Changing a nanobody against the kinase RsbW

A phenylalanine, set directly beside another on a helix, is the most distinctive residue of this site on the serine-protein kinase RsbW from an unclassified Syntrophorhabdus. The binder is a nanobody (VHH). All structures and binding outcomes here come from a structure prediction model, and none was measured.

Target, possibly one domain of the protein: MAENIHTLLSMELPAVLESLPAFSARITGCAKEAGFGERKLGAMELAVEEAIVNIVKYSSSSPDSVITATCGTDGSGAFYITIIDSGPPFDPLERDTPDTRAGIDDRPVGGLGIFFIKEMTDGVTYNREAGKNILTIKMKKQ

Starting nanobody: QVQLVESGGGLVQAGGSLRLSCAASGSISSNYFSGWYRQAPGKQRELVAAIGKSGRTGYADSVKGRFTLSRDNAKNTVYLQMNSLKPEDTAVYYCNVFQGDLYWGQGTQVTVSS

Here is the predicted structure of the unmutated complex.
Amino acid sequence: MAENIHTLLSMELPAVLESLPAFSARITGCAKEAGFGERKLGAMELAVEEAIVNIVKYSSSSPDSVITATCGTDGSGAFYITIIDSGPPFDPLERDTPDTRAGIDDRPVGGLGIFFIKEMTDGVTYNREAGKNILTIKMKKQ
Amino acid sequence: QVQLVESGGGLVQAGGSLRLSCAASGSISSNYFSGWYRQAPGKQRELVAAIGKSGRTGYADSVKGRFTLSRDNAKNTVYLQMNSLKPEDTAVYYCNVFQGDLYWGQGTQVTVSS
């Protein structure tokens, strides 16, 4: 049975850095109304920023690229942020360590931002469905 | 609560070095996660380096090989050693600490002249 995640916000904007302030403001505003304190909101803001920056950095030059973000709560009051893009398959969680020894341009996974997200949140998962990358970030209220 | 004080910024010529410090005080445990961001005027802030609770470090591609992050748990201080500085490294550098909640320093200016 699917868990009762009550969706509070769904939005879609171009996959460009100029979209970041709107994503951040709307998501943190949603979390604030759900009762999260300022320092938790700050952590969410940074996690969202790193996730979106990664998508923009690794997306194609397609002018039609979009990012979809949703957020909501479950029965325990935990907050979920889902960030979706239609770029090539890219699982940022395949590597746990941010300091790869690839040495050249061709680092295979994630990088510094994903390391940051994992350290700043209570959970992050990746799924690839129907041609979309789906990153889900969880923040417990306490 | 946690208070953070950054120091070590300043003006330096290209090719030079600076060492930034981020001293944490207050209700802080050992082995905290800490990160450094930088922001130049008119640009999106950039995560530059981070050190995890285990001591693992990570670096942005733009600074890898030039910047080194370390933590002194006895002093609750994180150091960012910046070598081979370039004019594009010019920015305000901010440290943060995360241990259930996020705390920021006030920032320190680094200016690299050509």

Numbering runs sequentially along each chain, without an antibody scheme. Each step changes the parent sequence, the best design so far, and is compared with it. Residues belong to the nanobody unless marked as the target's.

1. Q: What does A50->V + G100->V do? A: The pair is expected to hurt and is dropped. In the parent, A50 in CDR2 rests on target F115, and the backbone of G100 in CDR3 hydrogen-bonds to target K40. The variant cannot be placed reliably. Branched valine may fit poorly at either position, but the two effects cannot be separated.

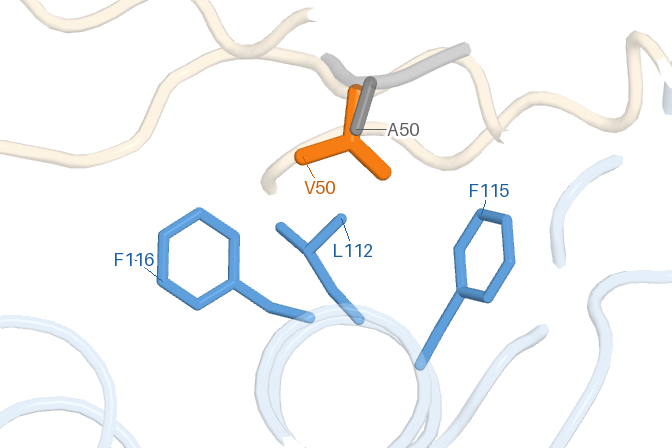
A50->V near target L112, F115 and F116, with the old side chain gray, the new one orange and target residues blue. Here and below, any dashes link polar atoms that lie close in one sampled model; the text goes by what most predictions agree on, which may be fewer bonds.

2. Q: How does F33->H fare? A: It is disfavored by the calculation, so F33 stays. This CDR1 ring lies against target F115, F116, E119 and M120, and with histidine the model finds no dependable binding position. A more polar ring probably suits this largely hydrophobic patch less well.

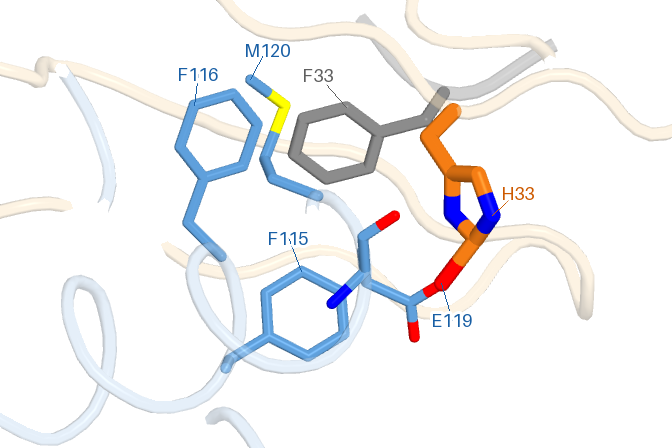
F33->H beside target F115, F116, E119 and M120.

3. Q: What about A50->F? A: It is predicted to be beneficial and enters the parent sequence. Alanine reaches only target F115, whereas the new ring meets both F115 and F116. Covering more of this aromatic surface plausibly outweighs the loss of packing between framework R45 and target E49.

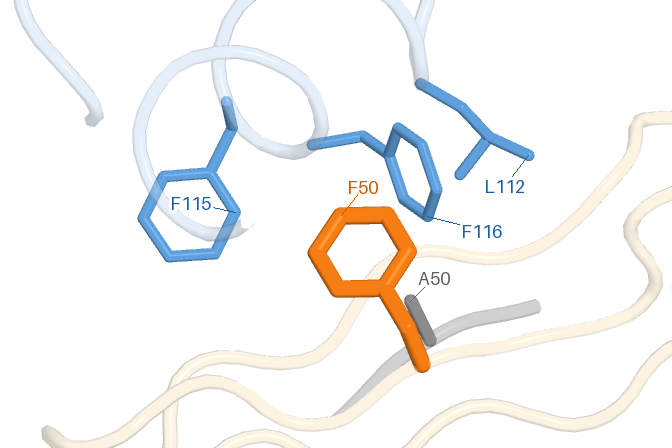
A50->F with target L112, F115 and F116.

4. Q: What follows from D101->R + Y103->H? A: The pair is far inferior by the score and is discarded. Both original CDR3 residues lean on target R39, and the variant has no trustworthy pose. Putting a positive charge near target R39 and K40 could cause repulsion, though the histidine may also contribute.

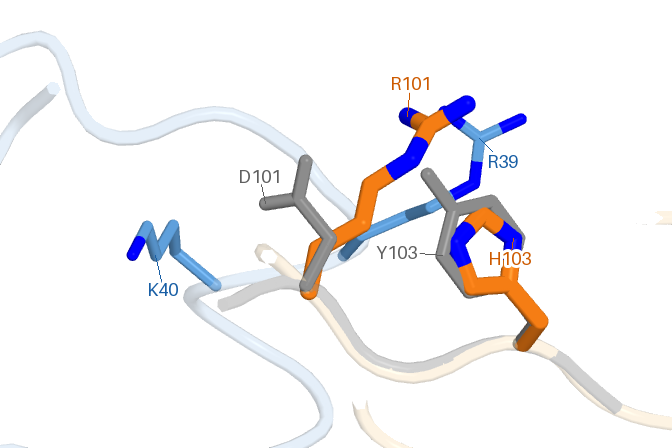
D101->R + Y103->H laid onto the parent's pose, near target R39 and K40.

5. Q: How does G58->N compare with the parent? A: It is predicted to be deleterious and is not kept. Glycine at this CDR2 position only grazes target L112, while asparagine presses against L112 and F115. The added contact brings no predicted gain, perhaps because it places a polar amide against hydrophobic side chains.

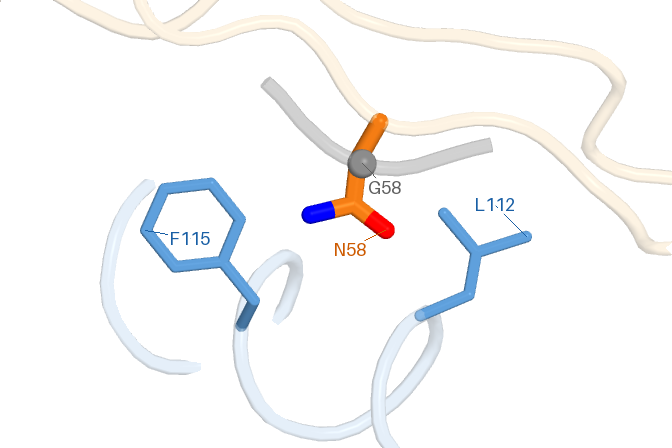
G58->N next to target L112 and F115.

6. Q: What is the effect of G58->S + L102->N? A: The pair is strongly disfavored by the calculation, and the parent stands. G58 has little contact to lose, but L102 in CDR3 nestles among target G42, A43, L46 and M120. The variant cannot be docked with confidence. Losing that hydrophobic leucine is a plausible cause, although neither change is tested alone.

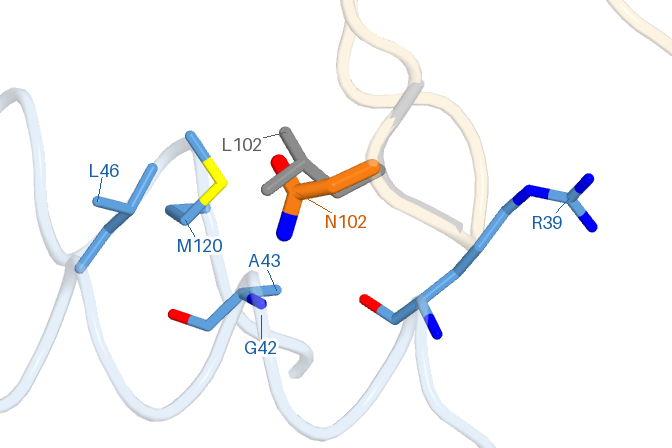
L102->N laid onto the parent's pose, among target R39, G42, A43, L46 and M120.

7. Q: What happens with F33->L + G58->N? A: Together they are expected to help, and both are carried forward. Leucine keeps the phenylalanine's contacts with target F116, E119 and M120, while N58, like the glycine, only brushes target L112. Framework Y37 gains a hydrogen bond and packing with target E50, and Q44 reaches target V53. Losses include the salt bridge from R45 to target E45. Since G58->N alone was unfavorable, the leucine seems important, perhaps letting the nanobody settle differently, but it is never tested by itself.

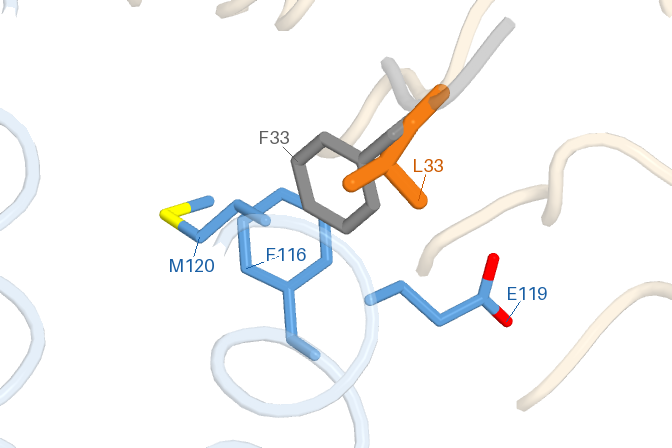
F33->L against target F116, E119 and M120.

8. Q: What does D101->E do? A: It is predicted to be neutral, so the parent is unchanged. Glutamate keeps the negative charge and lies against target R39 as aspartate does. A backbone hydrogen bond appears between Y59 and target R95 without a clear effect on the outcome.

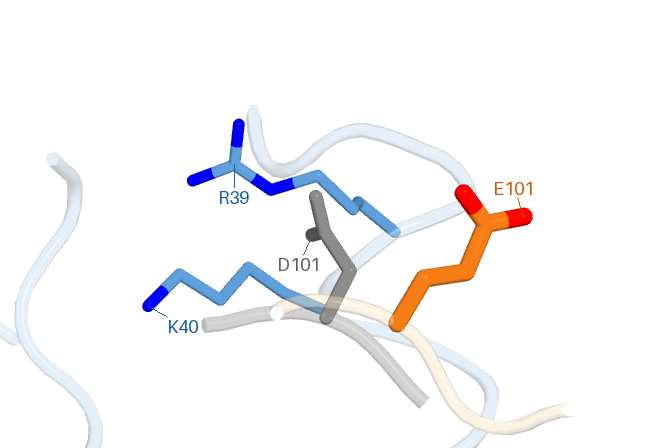
D101->E near target R39 and K40.

9. Q: How does S54->E + R56->K fare? A: The pair is superior by the score and joins the parent sequence. Neither CDR2 position holds a stable contact with the target, before or after. The contacts do not explain the gain, and neither change can be credited separately.

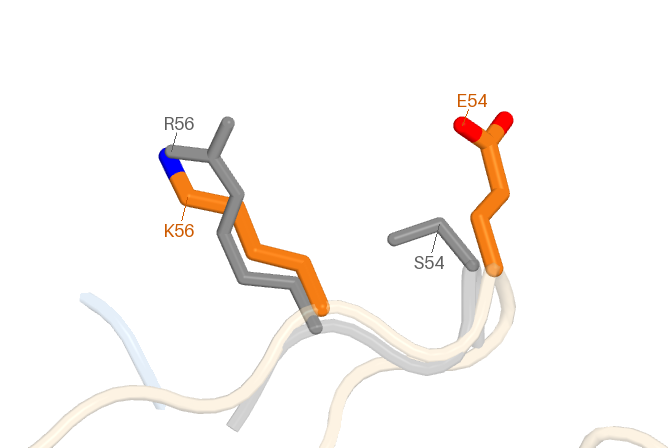
S54->E + R56->K, with no target residue close enough to be drawn.

10. Q: What comes of G52->A + Y103->P? A: The pair is expected to hurt badly and is dropped. In the parent, G52 in CDR2 only skims target E119, and Y103 only skims target R39. The variant's placement is uncertain. Replacing a flexible glycine or introducing a rigid proline could distort a loop, so the cause may lie in backbone shape.

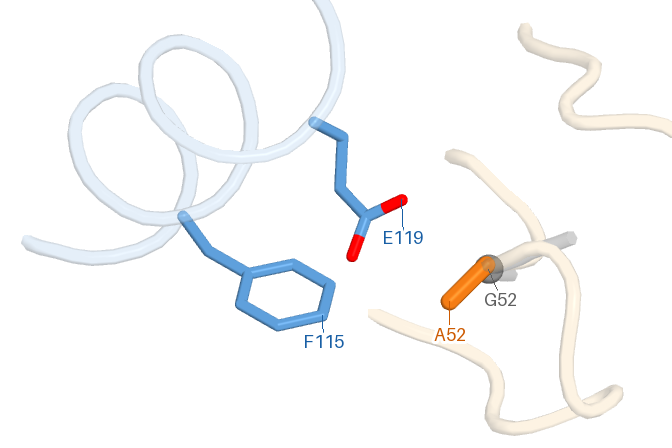
G52->A close to target F115 and E119.

11. Q: What about F50->Y + Y103->F? A: The pair is about level by the score and is not adopted. Tyrosine at 50 covers target L112, F115 and F116 just as phenylalanine does, and residue 103 gives up its faint contact with target R39. Position 50 appears to tolerate a hydroxyl on its six-membered ring.

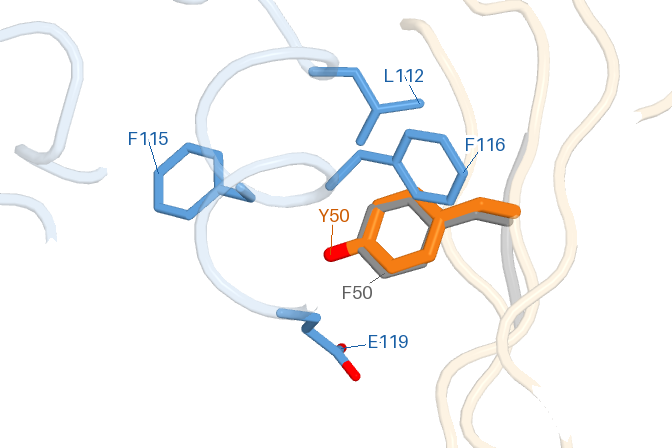
F50->Y with target L112, F115, F116 and E119.

12. Q: How does F50->H compare? A: It is predicted to be strongly deleterious, so F50 stays. Histidine still meets target L112 and F116 but loses F115, and K53 in CDR2 loses its backbone-mediated hydrogen bonds with target E119. New packing of Q44 on target L20 and N58 on target L112 does not compensate. The smaller, more polar ring probably covers this patch less well than phenylalanine or tyrosine.

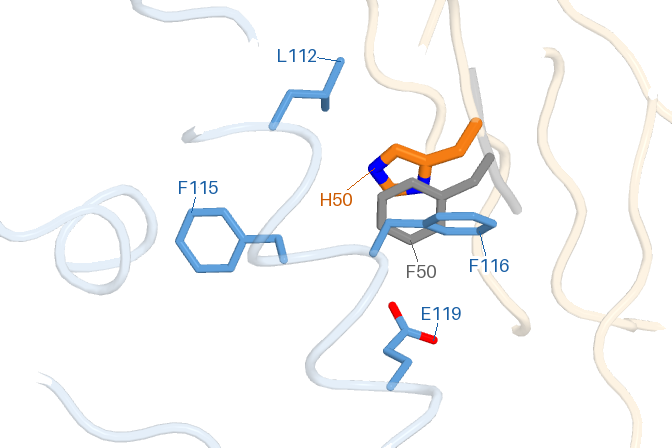
F50->H with target L112, F115, F116 and E119.

13. Q: What is the effect of Y59->L? A: It is expected to make little difference and is not kept. The CDR2 tyrosine lightly touches target R95 and L112, and leucine retains only the light touch on L112. This side chain seems to contribute little to the interface.

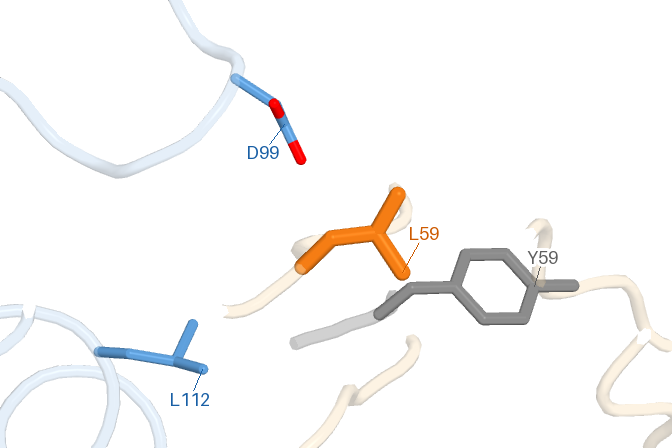
Y59->L near target D99 and L112.

14. Q: What does N58->D do? A: The calculation is indifferent to it, and N58 remains. Where asparagine only brushes target L112, aspartate sits against it and forms a salt bridge with target R95. Framework K64 also no longer lies close to that like-charged arginine. These apparent gains may be offset by the cost of taking a charge out of water beside a leucine.

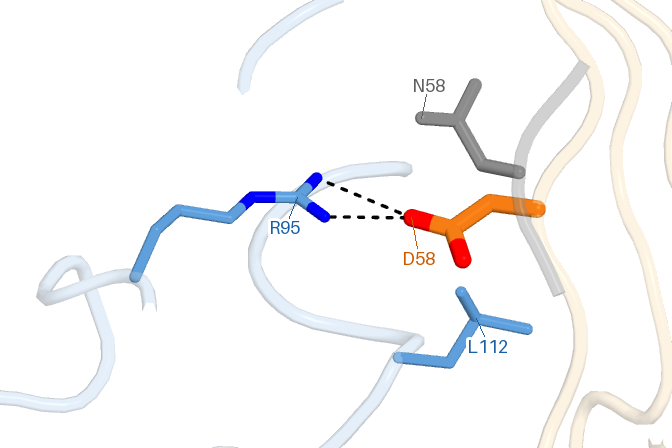
N58->D beside target R95 and L112.

15. Q: How does L33->H + N96->F fare? A: The pair is inferior by the score and is discarded. H33 hydrogen-bonds to the side chain and backbone of target E119 but loses leucine's contacts with target F116 and M120. Residue 96 in CDR3 touches target F116 either way. Nearby, F50 shifts from target L112 toward E119 and M120, and Y37 loses target F116. Trading hydrophobic contact for hydrogen bonds at 33 is a plausible cause, consistent with step 2, though F96 may share the blame.

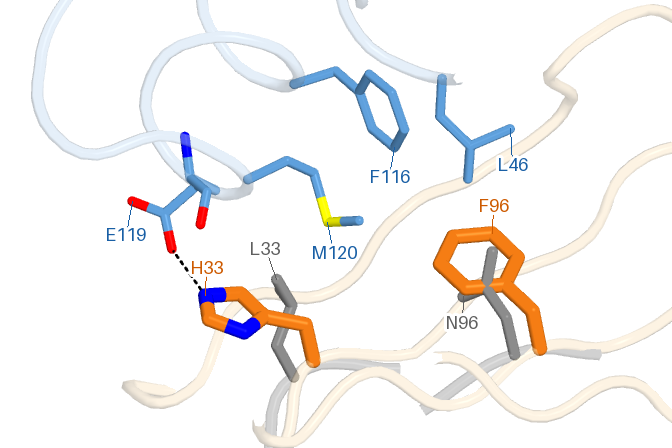
L33->H + N96->F among target L46, F116, E119 and M120.

16. Q: What does D101->E do in the current parent? A: Here it is favored by the calculation and is carried forward. Residue 101 lies against target R39 before and after, while F98 in CDR3 gains contact with target A43. The longer side chain may let the loop settle closer. The same change was neutral in step 8, before S54->E + R56->K, so its benefit may depend on context or on variation between predictions.

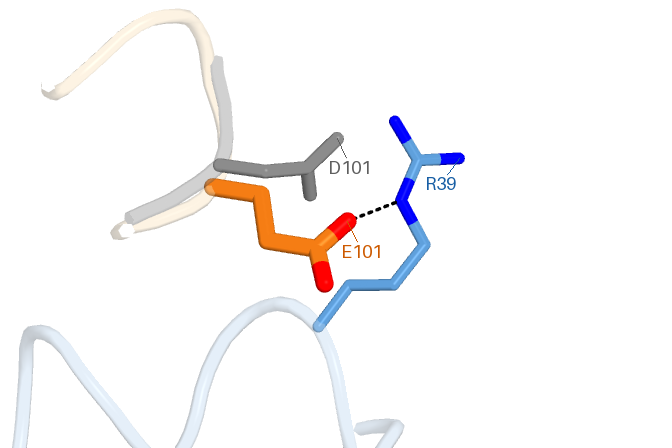
D101->E beside target R39.

17. Q: What follows from G52->Y? A: It is expected to hurt, and glycine stays. Tyrosine makes fuller contact with target E119, and N58 and L102 gain packing on target L112 and M120 respectively. However, K53 loses its hydrogen bonds with E119, and F98 loses target A43. The bulky ring probably displaces its neighbors.

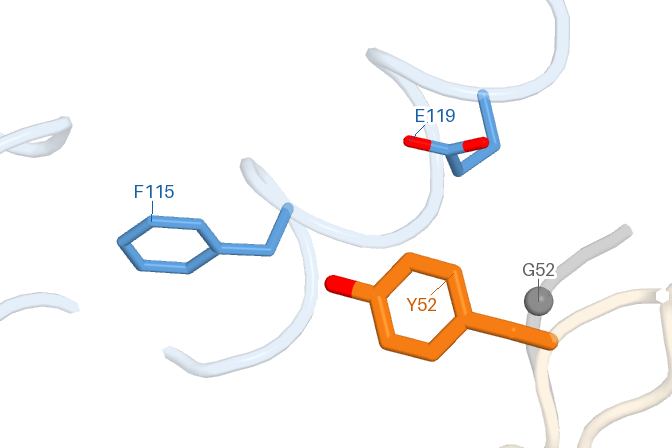
G52->Y near target F115 and E119.

The best design overall comes from step 16 and carries F33->L + A50->F + S54->E + R56->K + G58->N + D101->E. It is far superior to the start by the score, and its interface is predicted with confidence.

Final nanobody: QVQLVESGGGLVQAGGSLRLSCAASGSISSNYLSGWYRQAPGKQRELVAFIGKEGKTNYADSVKGRFTLSRDNAKNTVYLQMNSLKPEDTAVYYCNVFQGELYWGQGTQVTVSS

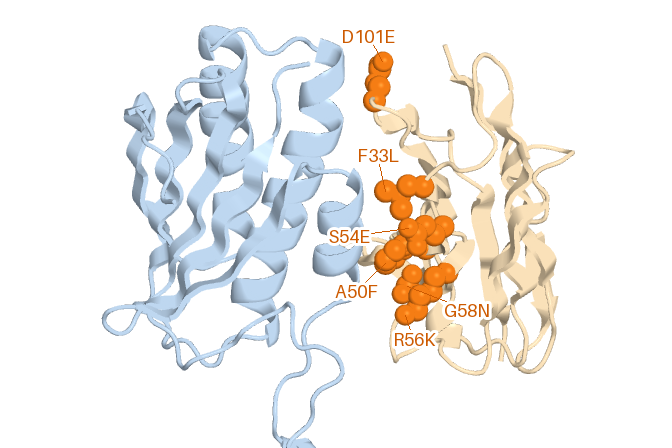
The whole final complex, with the target pale blue, the nanobody pale orange and side chains that differ from the start as orange spheres.

The predictions favor hydrophobic cover for target L112, F115, F116 and M120. That means phenylalanine or tyrosine at nanobody position 50 and a nonpolar side chain such as leucine at 33, supported by L47 and F98. On the neighboring helix, L102, W104 and Y37 cover target L46. Polar contacts surround this core: Y37 bonds to target E50, Q44 and R45 to target E49, and K53 to target E119. An acidic residue at 101, preferably glutamate in the final background, suits target R39.

The predictions argue against histidine at 33 or 50 and favor keeping glycine at 52. Arginine at 101, asparagine at 102 and proline at 103 also call for caution, though each was tried only alongside another change. Extra contacts at 52 or 58, even a salt bridge, bring no predicted gain by themselves.